A nanobody on the strands and helix of a Nudix hydrolase domain

The target is a Nudix hydrolase domain-containing protein from Herpetosiphon, and the binder is a nanobody. The site poses a mixed chemical problem. Two strands supply most of it, with a short piece of helix and some loop beside them, and greasy side chains sit among amides, hydroxyls and charges. A binder has to cover the greasy patches while giving the polar groups, including those of the strand backbone, something to bond with. Both the structures and every verdict on binding here are computed; none of it has been measured in the laboratory.

Target sequence: MQQIPRHIVTVAGGVFNQAGEILLLQSPRGGWEFPGGQVEVGESLPKALAREIFEETGVYATIERLVGVSSNLALGSVNLDFRCLYQAGQLTTSAESLAVEWIEPSQAFNVVQRPAIRARLQTMLNPCPSVSYRAYSVASRELGAAYELHTEHNF
Starting nanobody sequence: QVQLQESGGGLVQAGGSLRLSCAVSGSSFSKYLVGWYRQAPGKQREFVASIVGNGITGYRDSVKGRFTISRDNAKNTVYLQMNSLKPEDTAVYYCNAKLFEEIYLNDGPQYWGQGTQVTVSS

Predicted starting complex, target first:
């Protein structure tokens, strides 16, 4: 019997408030990143995104648009990045976050260190009219993991 | 189909108060994200405040502490209490409803009221 290929599907949100700040969280091992996580079986992408943003940050947000798709070939994951707009909630931390903060776009690159996250941050802050795609390899989500970009394209 | 009717706008002196109401007709009121937006002449419509069905709220920074959004599920109505009003709060205020439980899209299916004028004189 042939095995069905399995990929982990993830979603992440660049959540912006009315002052134009972006919501970032500090993970214990991976530094500053977007809220997001794995899509559960039977869960739509928007529902997964809303759930993960709220669970990790206390924020309710709506999706403005899809801005990026990434393949991490080393981990077998496909990630979808959405620009989102703050609607409600107070910032809270979770077991998965050391800090949750609104960050000025001009300062966001000062705090985001992982190369894959920095590339996606550029897209969140300056999205093209189409969807940006990247294929890359990163073997872990920890700071310092080697990053190799294979393909970059705007659809 | 959902219809929204705003009321409570008017002319008020700076430092004064107004309470806007948004009556939401139709089923499933508790599932809507209801928000207030405002538009001054020559400006883009901007977010003011919102409330989720479970009562969690959000505010634009410039109104936080002065405005309070609330909902009455028995009356299918959302209120915006506006205190310490300033001339820069002058605008047409619009109520907006998005079916949040099923559609999380900012530009997805949503409903707007016709607006109510708020004028704050100095």
């Amino acid at each position: 019997m042939q095995q069905i290929p399995r990929h982990i599907v993830t979603v992440a949100g660049g959540v912006f408030n009315q002052a134009g700040e972006i919501l970032l969280l500090q993970s214990p091992r991976g530094g500053w990143e977007f809220p997001g996580g794995q899509v559960e079986v039977g869960e739509s992408l928007p529902k997964a995104l809303a759930r993960e943003i709220f669970e990790e940050t206390g924020v309710y947000a709506t999706i403005e648009r899809l801005v990026g798709v990434s393949s991490n070939l080393a981990l077998g994951s496909v990630n979808l990045d959405f620009r989102c707009l703050y609607q409600a909630g107070q910032l809270t931390t979770s077991a998965e976050s050391l800090a949750v903060e609104w960050i000025e776009p001009s300062q966001a690159f000062n705090v985001v260190q992982r190369p894959a996250i920095r590339a996606r941050l550029q897209t969140m802050l300056n999205p093209c009219p189409s969807v940006s795609y990247r294929a890359y390899s990163v073997a872990s989500r920890e700071l310092g993991a080697a990053y190799e970009l294979h393909t970059e394209h705007n659809f | 189909q959902v219809q929204l009717q705003e009321s409570g706008g008017g002319l008020v002196q700076a430092g004064g108060s107004l309470r806007l109401s948004c009556a939401v007709s139709g089923s499933s009121f508790s599932k809507y994200l209801v928000g207030w937006y405002r538009q001054a002449p020559g400006k883009q419509r901007e977010f003011v405040a919102s409330i989720v069905g479970n009562g969690i709220t959000g505010y634009r920074d410039s109104v936080k502490g002065r405005f309070t959004i609330s909902r009455d599920n028995a009356k299918n109505t959302v209120y915006l209490q506006m205190n310490s009003l300033k001339p820069e709060d002058t605008a047409v205020y619009y109520c907006n409803a998005k079916l949040f439980e099923e559609i999380y899209l900012n530009d997805g299916p949503q409903y707007w009221g016709q607006g109510t004028q708020v004028t704050v004189s100095s």

Residues are numbered sequentially along each chain, not by an antibody scheme. In the starting model, all three binder loops and one framework residue take part. L33 in CDR1 packs against the target's Q87, and framework F47 against Q18. In CDR2, S50 hydrogen-bonds to the backbone of Q87, N54 hydrogen-bonds to Y60, V52 and I56 pack on Y60, and the backbone of T57 pairs with that of G89. In CDR3, F100 covers Y60 and T62, Y104 lies against the helix residues P46, K47 and A50, L105 packs on I63, and N106 bonds to T62. Each variant below is compared with the best design so far, called the template.

The S50T variant shows much reduced predicted binding to the target, so the template keeps S50. This CDR2 serine uses its small hydroxyl side chain to hydrogen-bond to the backbone of the target's Q87. Threonine also carries a hydroxyl, but the model does not place T50 reliably, and the old bond cannot be counted on. The added methyl group may simply be too much bulk for this spot.

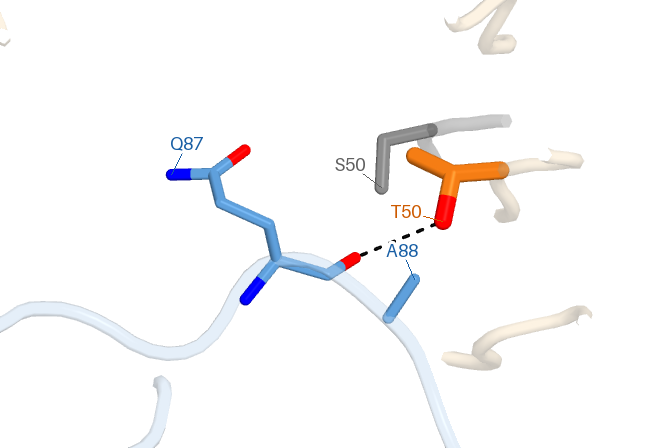
Close-up of S50T, with the old side chain in gray, the new one in orange and the target's Q87 and A88 in blue. Throughout, dashed lines are the polar contacts of just the one model drawn; the discussion ignores those that don't recur across predictions.

Carrying F100K, the binder is predicted to attach to the target far less firmly, and the template stays as it was. F100, in CDR3, packs its aromatic ring on the target's Y60 and T62. K100 finds no lasting partner there, and nearby N106 loses its hydrogen bond to T62 and its packing on T62 and L85. A likely reason is that a charged, flexible chain is a poor replacement for a greasy ring against Y60.

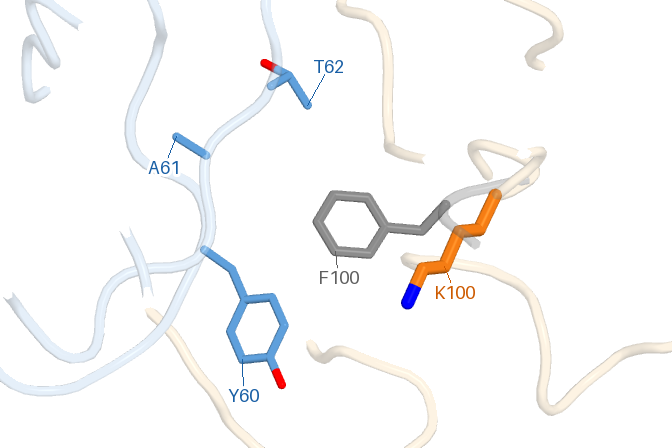
Close-up of F100K beside the target's Y60, A61 and T62.

If N106Y is introduced into the binder, predicted binding to the target will probably weaken, though this call is less certain; the template is unchanged. N106, late in CDR3, hydrogen-bonds to the target's T62, packs on T62 and L85, and pairs its backbone with that of I63. Y106 instead lies over T62, I63 and E64, without either hydrogen bond. The larger ring gains surface contact, but perhaps not enough to repay the lost polar bonds.

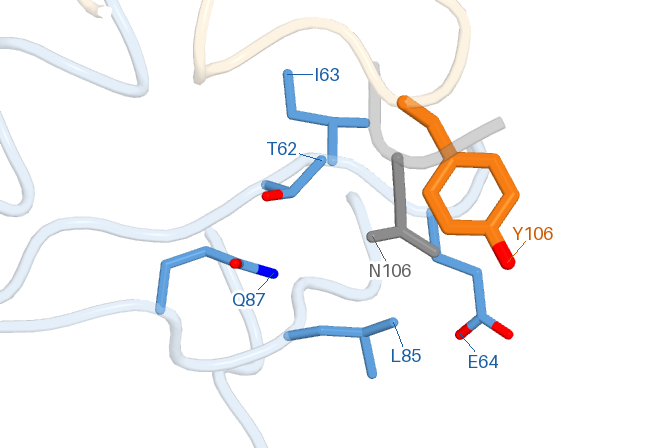
Close-up of N106Y, with the target's T62, I63, E64, L85 and Q87 drawn.

Under V52T, predicted affinity for the target goes down sharply, and V52 remains in the template. This CDR2 valine packs on the target's Y60, and T52, nearly the same size, still does. The one recorded loss is at a distance, where N106 no longer packs on T62. Exchanging a methyl for a hydroxyl makes the side chain more polar against an aromatic ring, which may contribute, but the contacts alone do not account for so large a drop.

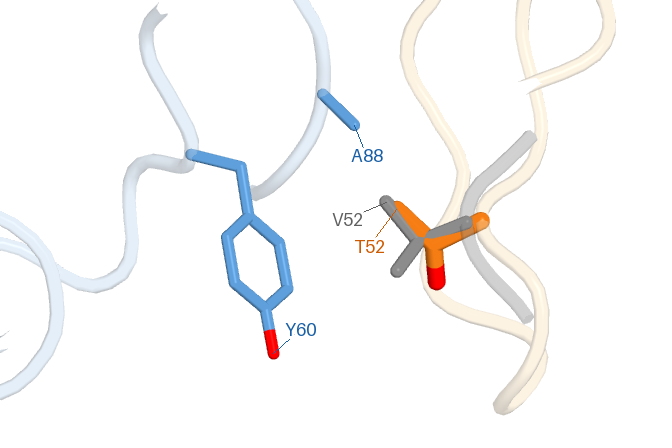
Close-up of V52T near the target's Y60 and A88.

Swap in L33T and the binder ends up, by prediction, a much weaker binder; the template keeps its leucine. L33 is the CDR1 residue that packs on the target's Q87. T33 is shorter and more polar, and only grazes that glutamine. Contacts in CDR3 go as well: F100 and N106 each lose a contact with T62, and Y104 loses K47. The inference is that leucine's greasy bulk matters here.

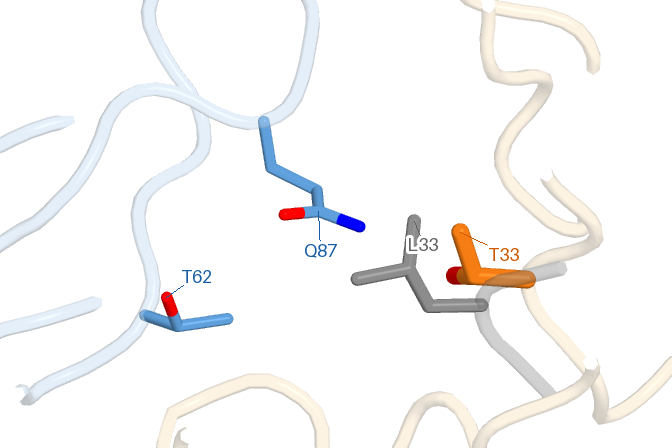
Close-up of L33T, with the target's T62 and Q87 drawn.

The thing to know about K98R is that it is predicted to weaken the interaction with the target, plainly though not drastically, so K98 stays. This residue at the start of CDR3 has only a glancing contact with the target's T62. R98 keeps the positive charge and brushes Q87 too. Around it, F47 gains Y86 and I103 gains Q87, while L33 loses Q87, I56 loses A88 and F100 loses T62. Since the charge is unchanged, the larger arginine head group may be what disturbs the neighbors.

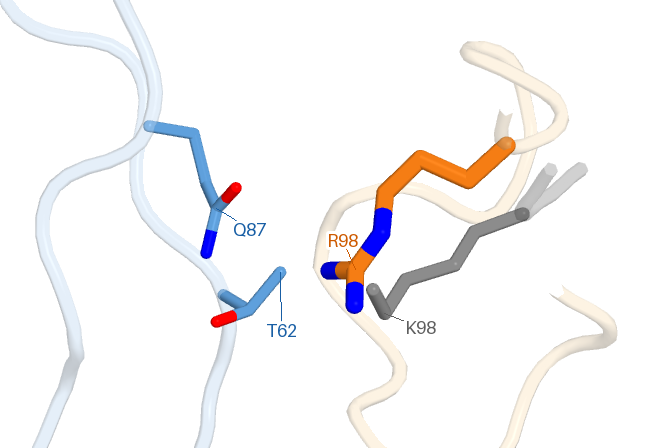
Close-up of K98R near the target's T62 and Q87.

The F100Y variant shows improved predicted binding to the target, and it becomes the new template. The phenylalanine at this CDR3 position packs on the target's Y60 and T62. Y100 keeps both contacts, adds A61, and forms a side-chain hydrogen bond to the backbone of A61. The only recorded loss is I56's contact with F54. Tyrosine plausibly suits the site because it keeps the aromatic ring and adds a polar group that finds a partner.

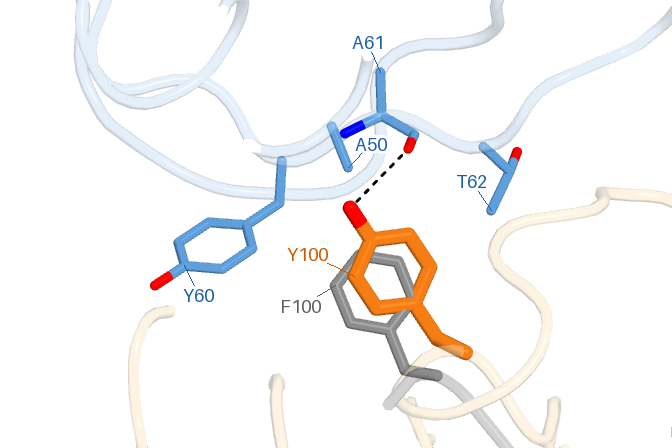
Close-up of F100Y, with the target's A50, Y60, A61 and T62 drawn.

Carrying Y100V, the binder is predicted to hold the target far less firmly, so Y100 is retained. In the template this tyrosine packs on the target's Y60, A61 and T62 and bonds to the backbone of A61. V100 is left with a light touch on Y60. I56 regains F54, but L105 loses I63 and N106 loses L85. Valine is greasy, yet it is small and has neither ring nor hydroxyl, which probably leaves much of this surface uncovered.

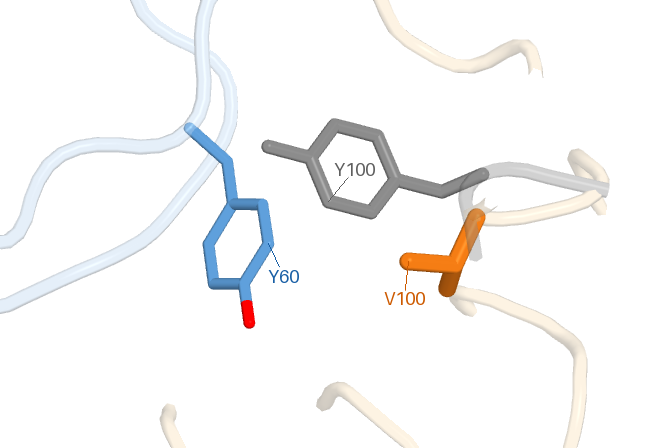
Close-up of Y100V at the target's Y60, with the old binder laid onto the new pose.

If N106H is introduced into the binder, predicted binding to the target will weaken, and the template keeps N106. On paper the histidine loses nothing: H106 still hydrogen-bonds to the target's T62, packs on T62 and L85, and pairs its backbone with I63. It even adds a hydrogen bond to Q87. The contacts therefore do not explain the decline, and they show that an extra hydrogen bond need not bring a better prediction.

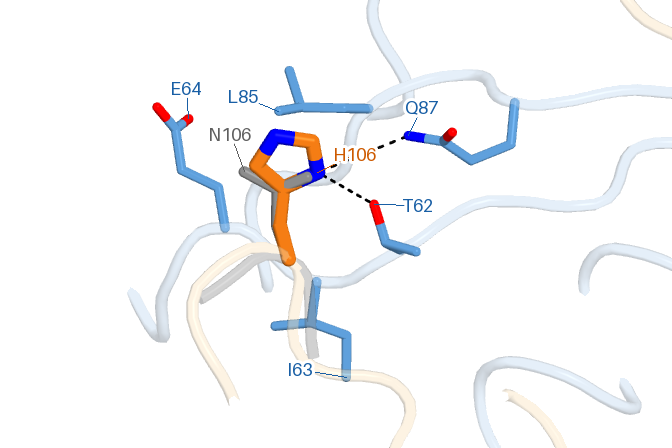
Close-up of N106H, with the target's T62, I63, E64, L85 and Q87 drawn.

Under L33A and Y104E together, predicted affinity for the target drops steeply, and neither change is kept. In the template, L33 in CDR1 packs on the target's Q87. Y104 in CDR3 lies on P46, K47 and A50 and pairs its backbone with that of I63. The model settles on no trustworthy position for A33 or E104. Both changes remove greasy or aromatic surface, a plausible cause, but the pair cannot show how much each one costs.

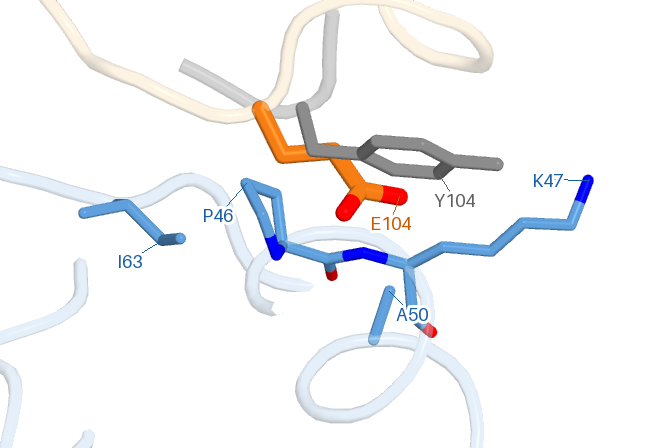
Close-up of Y104E, with the target's P46, K47, A50 and I63 drawn.

Swap in N106P and the binder ends up, by prediction, a stronger binder; the proline joins the template. N106 gives up its hydrogen bond to the target's T62, its packing on T62 and L85, and its backbone pairing with I63. P106 packs on I63 and E64 instead. The rest of CDR3 shifts its contacts on the helix: Y104 leaves P46, K47 and A50, while E102 now meets K47 and I103 meets P46 and A50. Proline's rigidity may favor this arrangement, in which acidic E102 lies near basic K47.

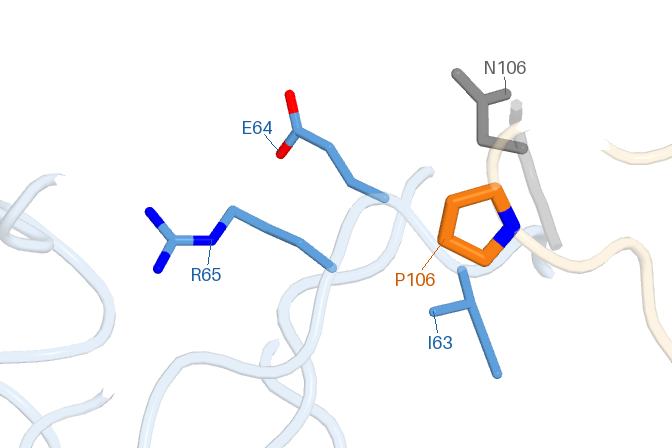
Close-up of N106P near the target's I63, E64 and R65, with the old binder laid onto the new pose.

The thing to know about L33N is that it is predicted to weaken the interaction with the target severely, so L33 stays in place. The leucine packs on the target's Q87 from CDR1. Asparagine could in principle bond with a glutamine, but the model gives N33 no dependable position, so no such bond can be claimed. As with threonine at this position, a shorter, polar side chain seems a poor substitute for leucine.

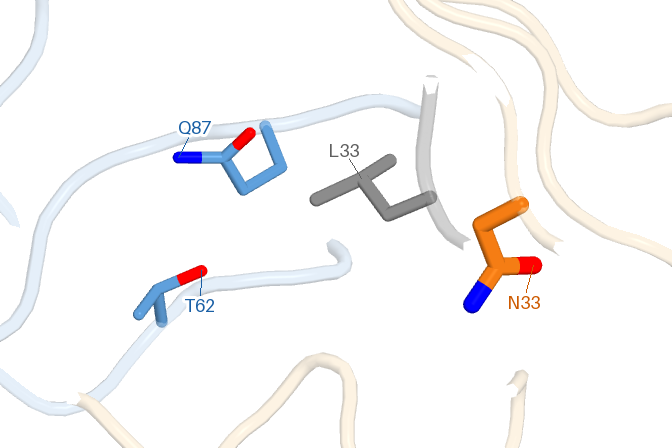
Close-up of L33N, with the target's T62 and Q87 drawn.

The variant with Y59F and I103L shows much reduced predicted binding to the target, and the template takes up neither. At position 59 in CDR2, tyrosine and phenylalanine alike only skim the target's Y86. At position 103 in CDR3, the template's isoleucine packs on P46, A50, A61 and I63, and L103 keeps no stable contact. Y100 also loses its bond to the backbone of A61 and its packing on A61 and T62, while I56 gains F54 and Y104 gains A50. The visible losses lie in CDR3, perhaps because leucine's different branching fits less well, but the two changes were not separated.

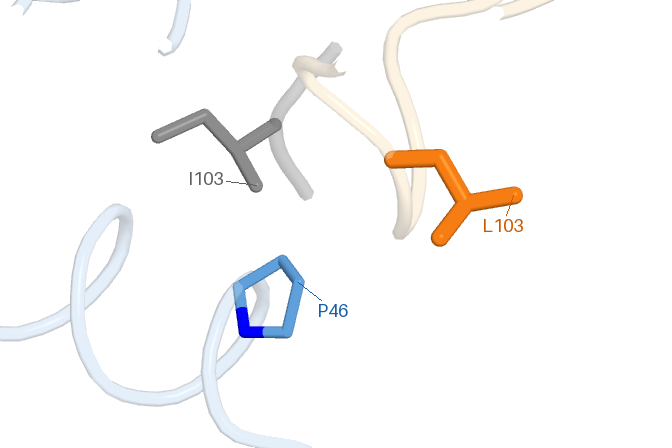
Close-up of I103L at the target's P46, with the old binder laid onto the new pose.

Carrying G58I and E102W, the binder is predicted to attach to the target far less firmly, and the template keeps both original residues. G58, in CDR2, lies lightly along the target's Y86, Q87, A88 and G89. E102, in CDR3, packs on K47. Neither I58 nor W102 receives a position the model can vouch for. Bulk in place of glycine, or the loss of a negative charge beside K47, could each be to blame; this variant cannot say which.

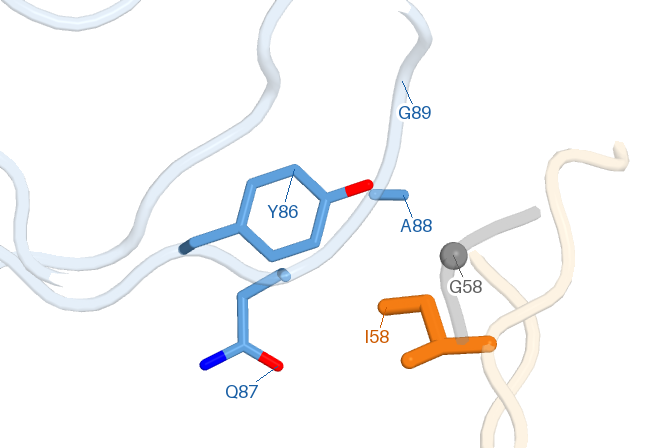
Close-up of G58I, with the target's Y86, Q87, A88 and G89 drawn.

If I56Y and P106Y are introduced into the binder together, predicted binding to the target will weaken greatly, so the template keeps I56 and P106. I56, in CDR2, packs on the target's Y60 and A88; Y56 keeps Y60 but trades A88 for F54. P106 packs on I63 and E64, and Y106 holds only E64. The helix contacts go too, E102 losing K47 and I103 losing P46 and A50. Two bulky rings may upset the loops, though the share of each is unknown.

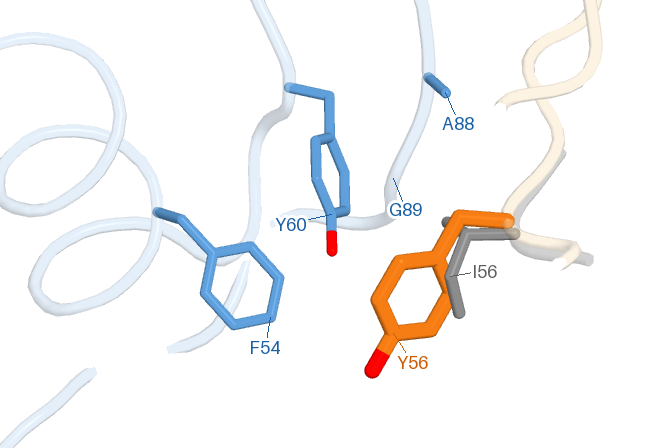
Close-up of I56Y, with the target's F54, Y60, A88 and G89 drawn.

Under T57D and L105M together, predicted affinity for the target goes up, and both changes enter the template. At position 57 in CDR2, the link to the target is a backbone pairing with G89, and D57 preserves it. At position 105 in CDR3, the template's leucine packs on P46, and M105 does the same, one flexible greasy chain replacing another. The only added contact is F47 on Q87. These contacts barely explain the gain, and nothing here divides the credit between the two changes.

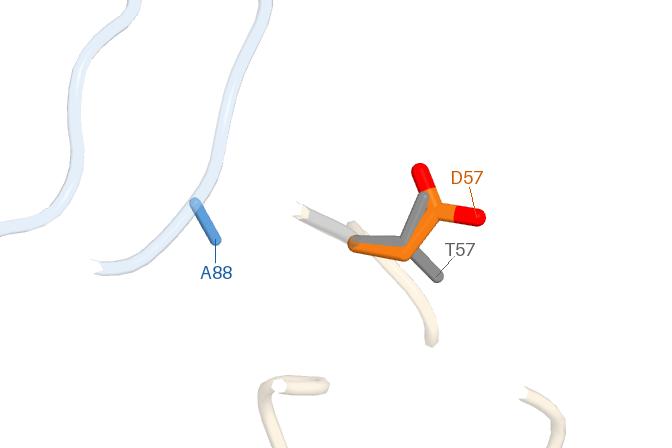
Close-up of T57D near the target's A88.

Swap in G58K and the binder ends up, by prediction, a much weaker binder; glycine remains in the template. G58 runs lightly past the target's Y86, Q87, A88 and G89 with no side chain of its own. K58 brings a long, charged one, and the model cannot say with confidence where it goes. The likeliest reading is that there is little room for a side chain this close to the strand.

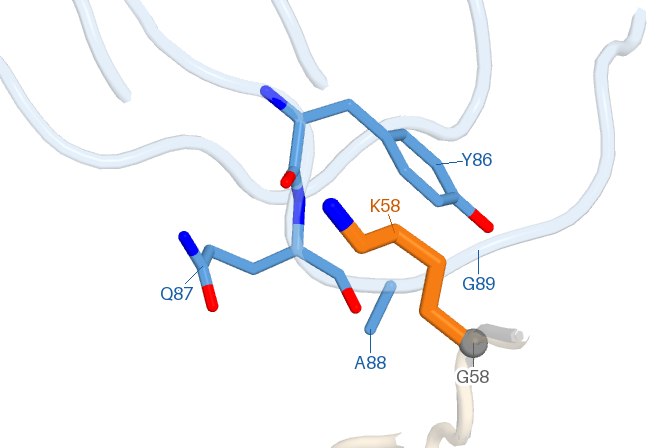
Close-up of G58K near the target's Y86, Q87, A88 and G89, with the variant laid onto the earlier design's pose.

The thing to know about I56T is that it is predicted to leave the interaction with the target about where it was; without a gain, the template keeps I56. The isoleucine packs on the target's Y60 and A88, and the smaller T56 touches the same two residues. F47 loses its contact with Q18, apparently at little cost. Those preserved contacts may be why this CDR2 position tolerates a more polar side chain.

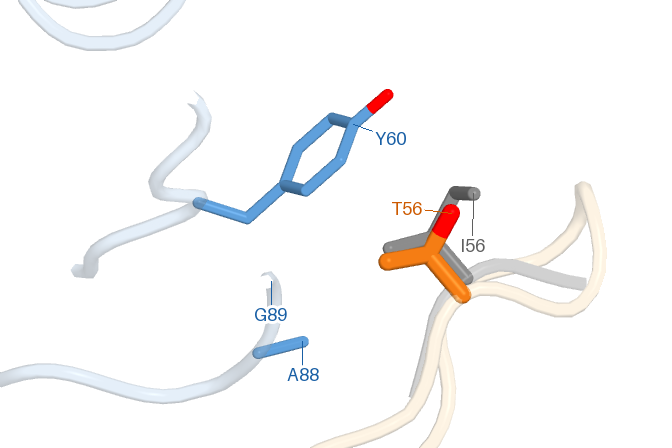
Close-up of I56T, with the target's Y60, A88 and G89 drawn.

The overall best design is therefore the template carrying F100Y, N106P, T57D and L105M. It is predicted to bind far better than the starting nanobody, and its modelled interface is a confident one.

Final nanobody sequence: QVQLQESGGGLVQAGGSLRLSCAVSGSSFSKYLVGWYRQAPGKQREFVASIVGNGIDGYRDSVKGRFTISRDNAKNTVYLQMNSLKPEDTAVYYCNAKLYEEIYMPDGPQYWGQGTQVTVSS

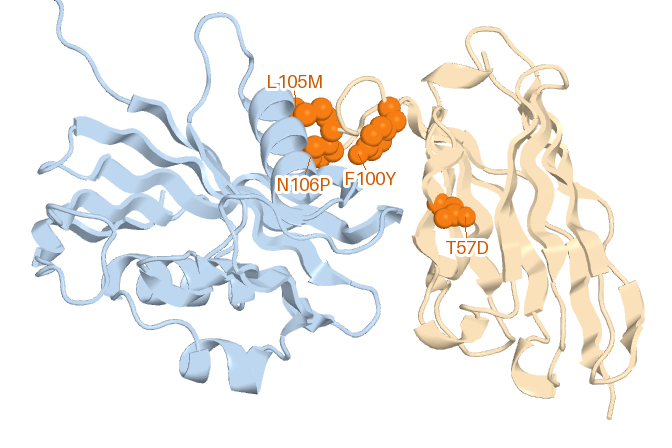
The whole final complex, with the target in pale blue, the binder in pale orange and the side chains that differ from the start as orange spheres.

What this target wants, as far as the predictions go, is a binder that is greasy or aromatic in a few places, compact in others, and polar where a partner is waiting. Position 100 carries much of the interface. It favors tyrosine, which covers the target's Y60, A61 and T62 and bonds to the backbone of A61; phenylalanine is weaker, and lysine and valine are much worse. Position 33 favors leucine against Q87. Threonine and asparagine each fare badly there, and alanine fails in company with another change.

In CDR2, the predictions favor serine at 50, valine at 52 and glycine at 58, where even modest alterations can be costly. Position 56 is more forgiving, since isoleucine and threonine score alike; tyrosine there was tried only alongside a second change. At position 106, proline is preferred over asparagine, histidine and probably tyrosine, even though it makes fewer direct bonds than asparagine.

Facing the helix, the final model sets I103 against P46 and A50, M105 against P46, and acidic E102 beside basic K47. Keeping that pattern looks sensible, but the evidence for 102 and 103 comes from paired changes, as does the support for D57 and M105. It is best to avoid bulk at 50 and 58, short polar side chains at 33, and a charge or a small side chain at 100. One feature remains untested: the binder's D61 sits near the target's E21, and two like charges that close are a reasonable place to look next.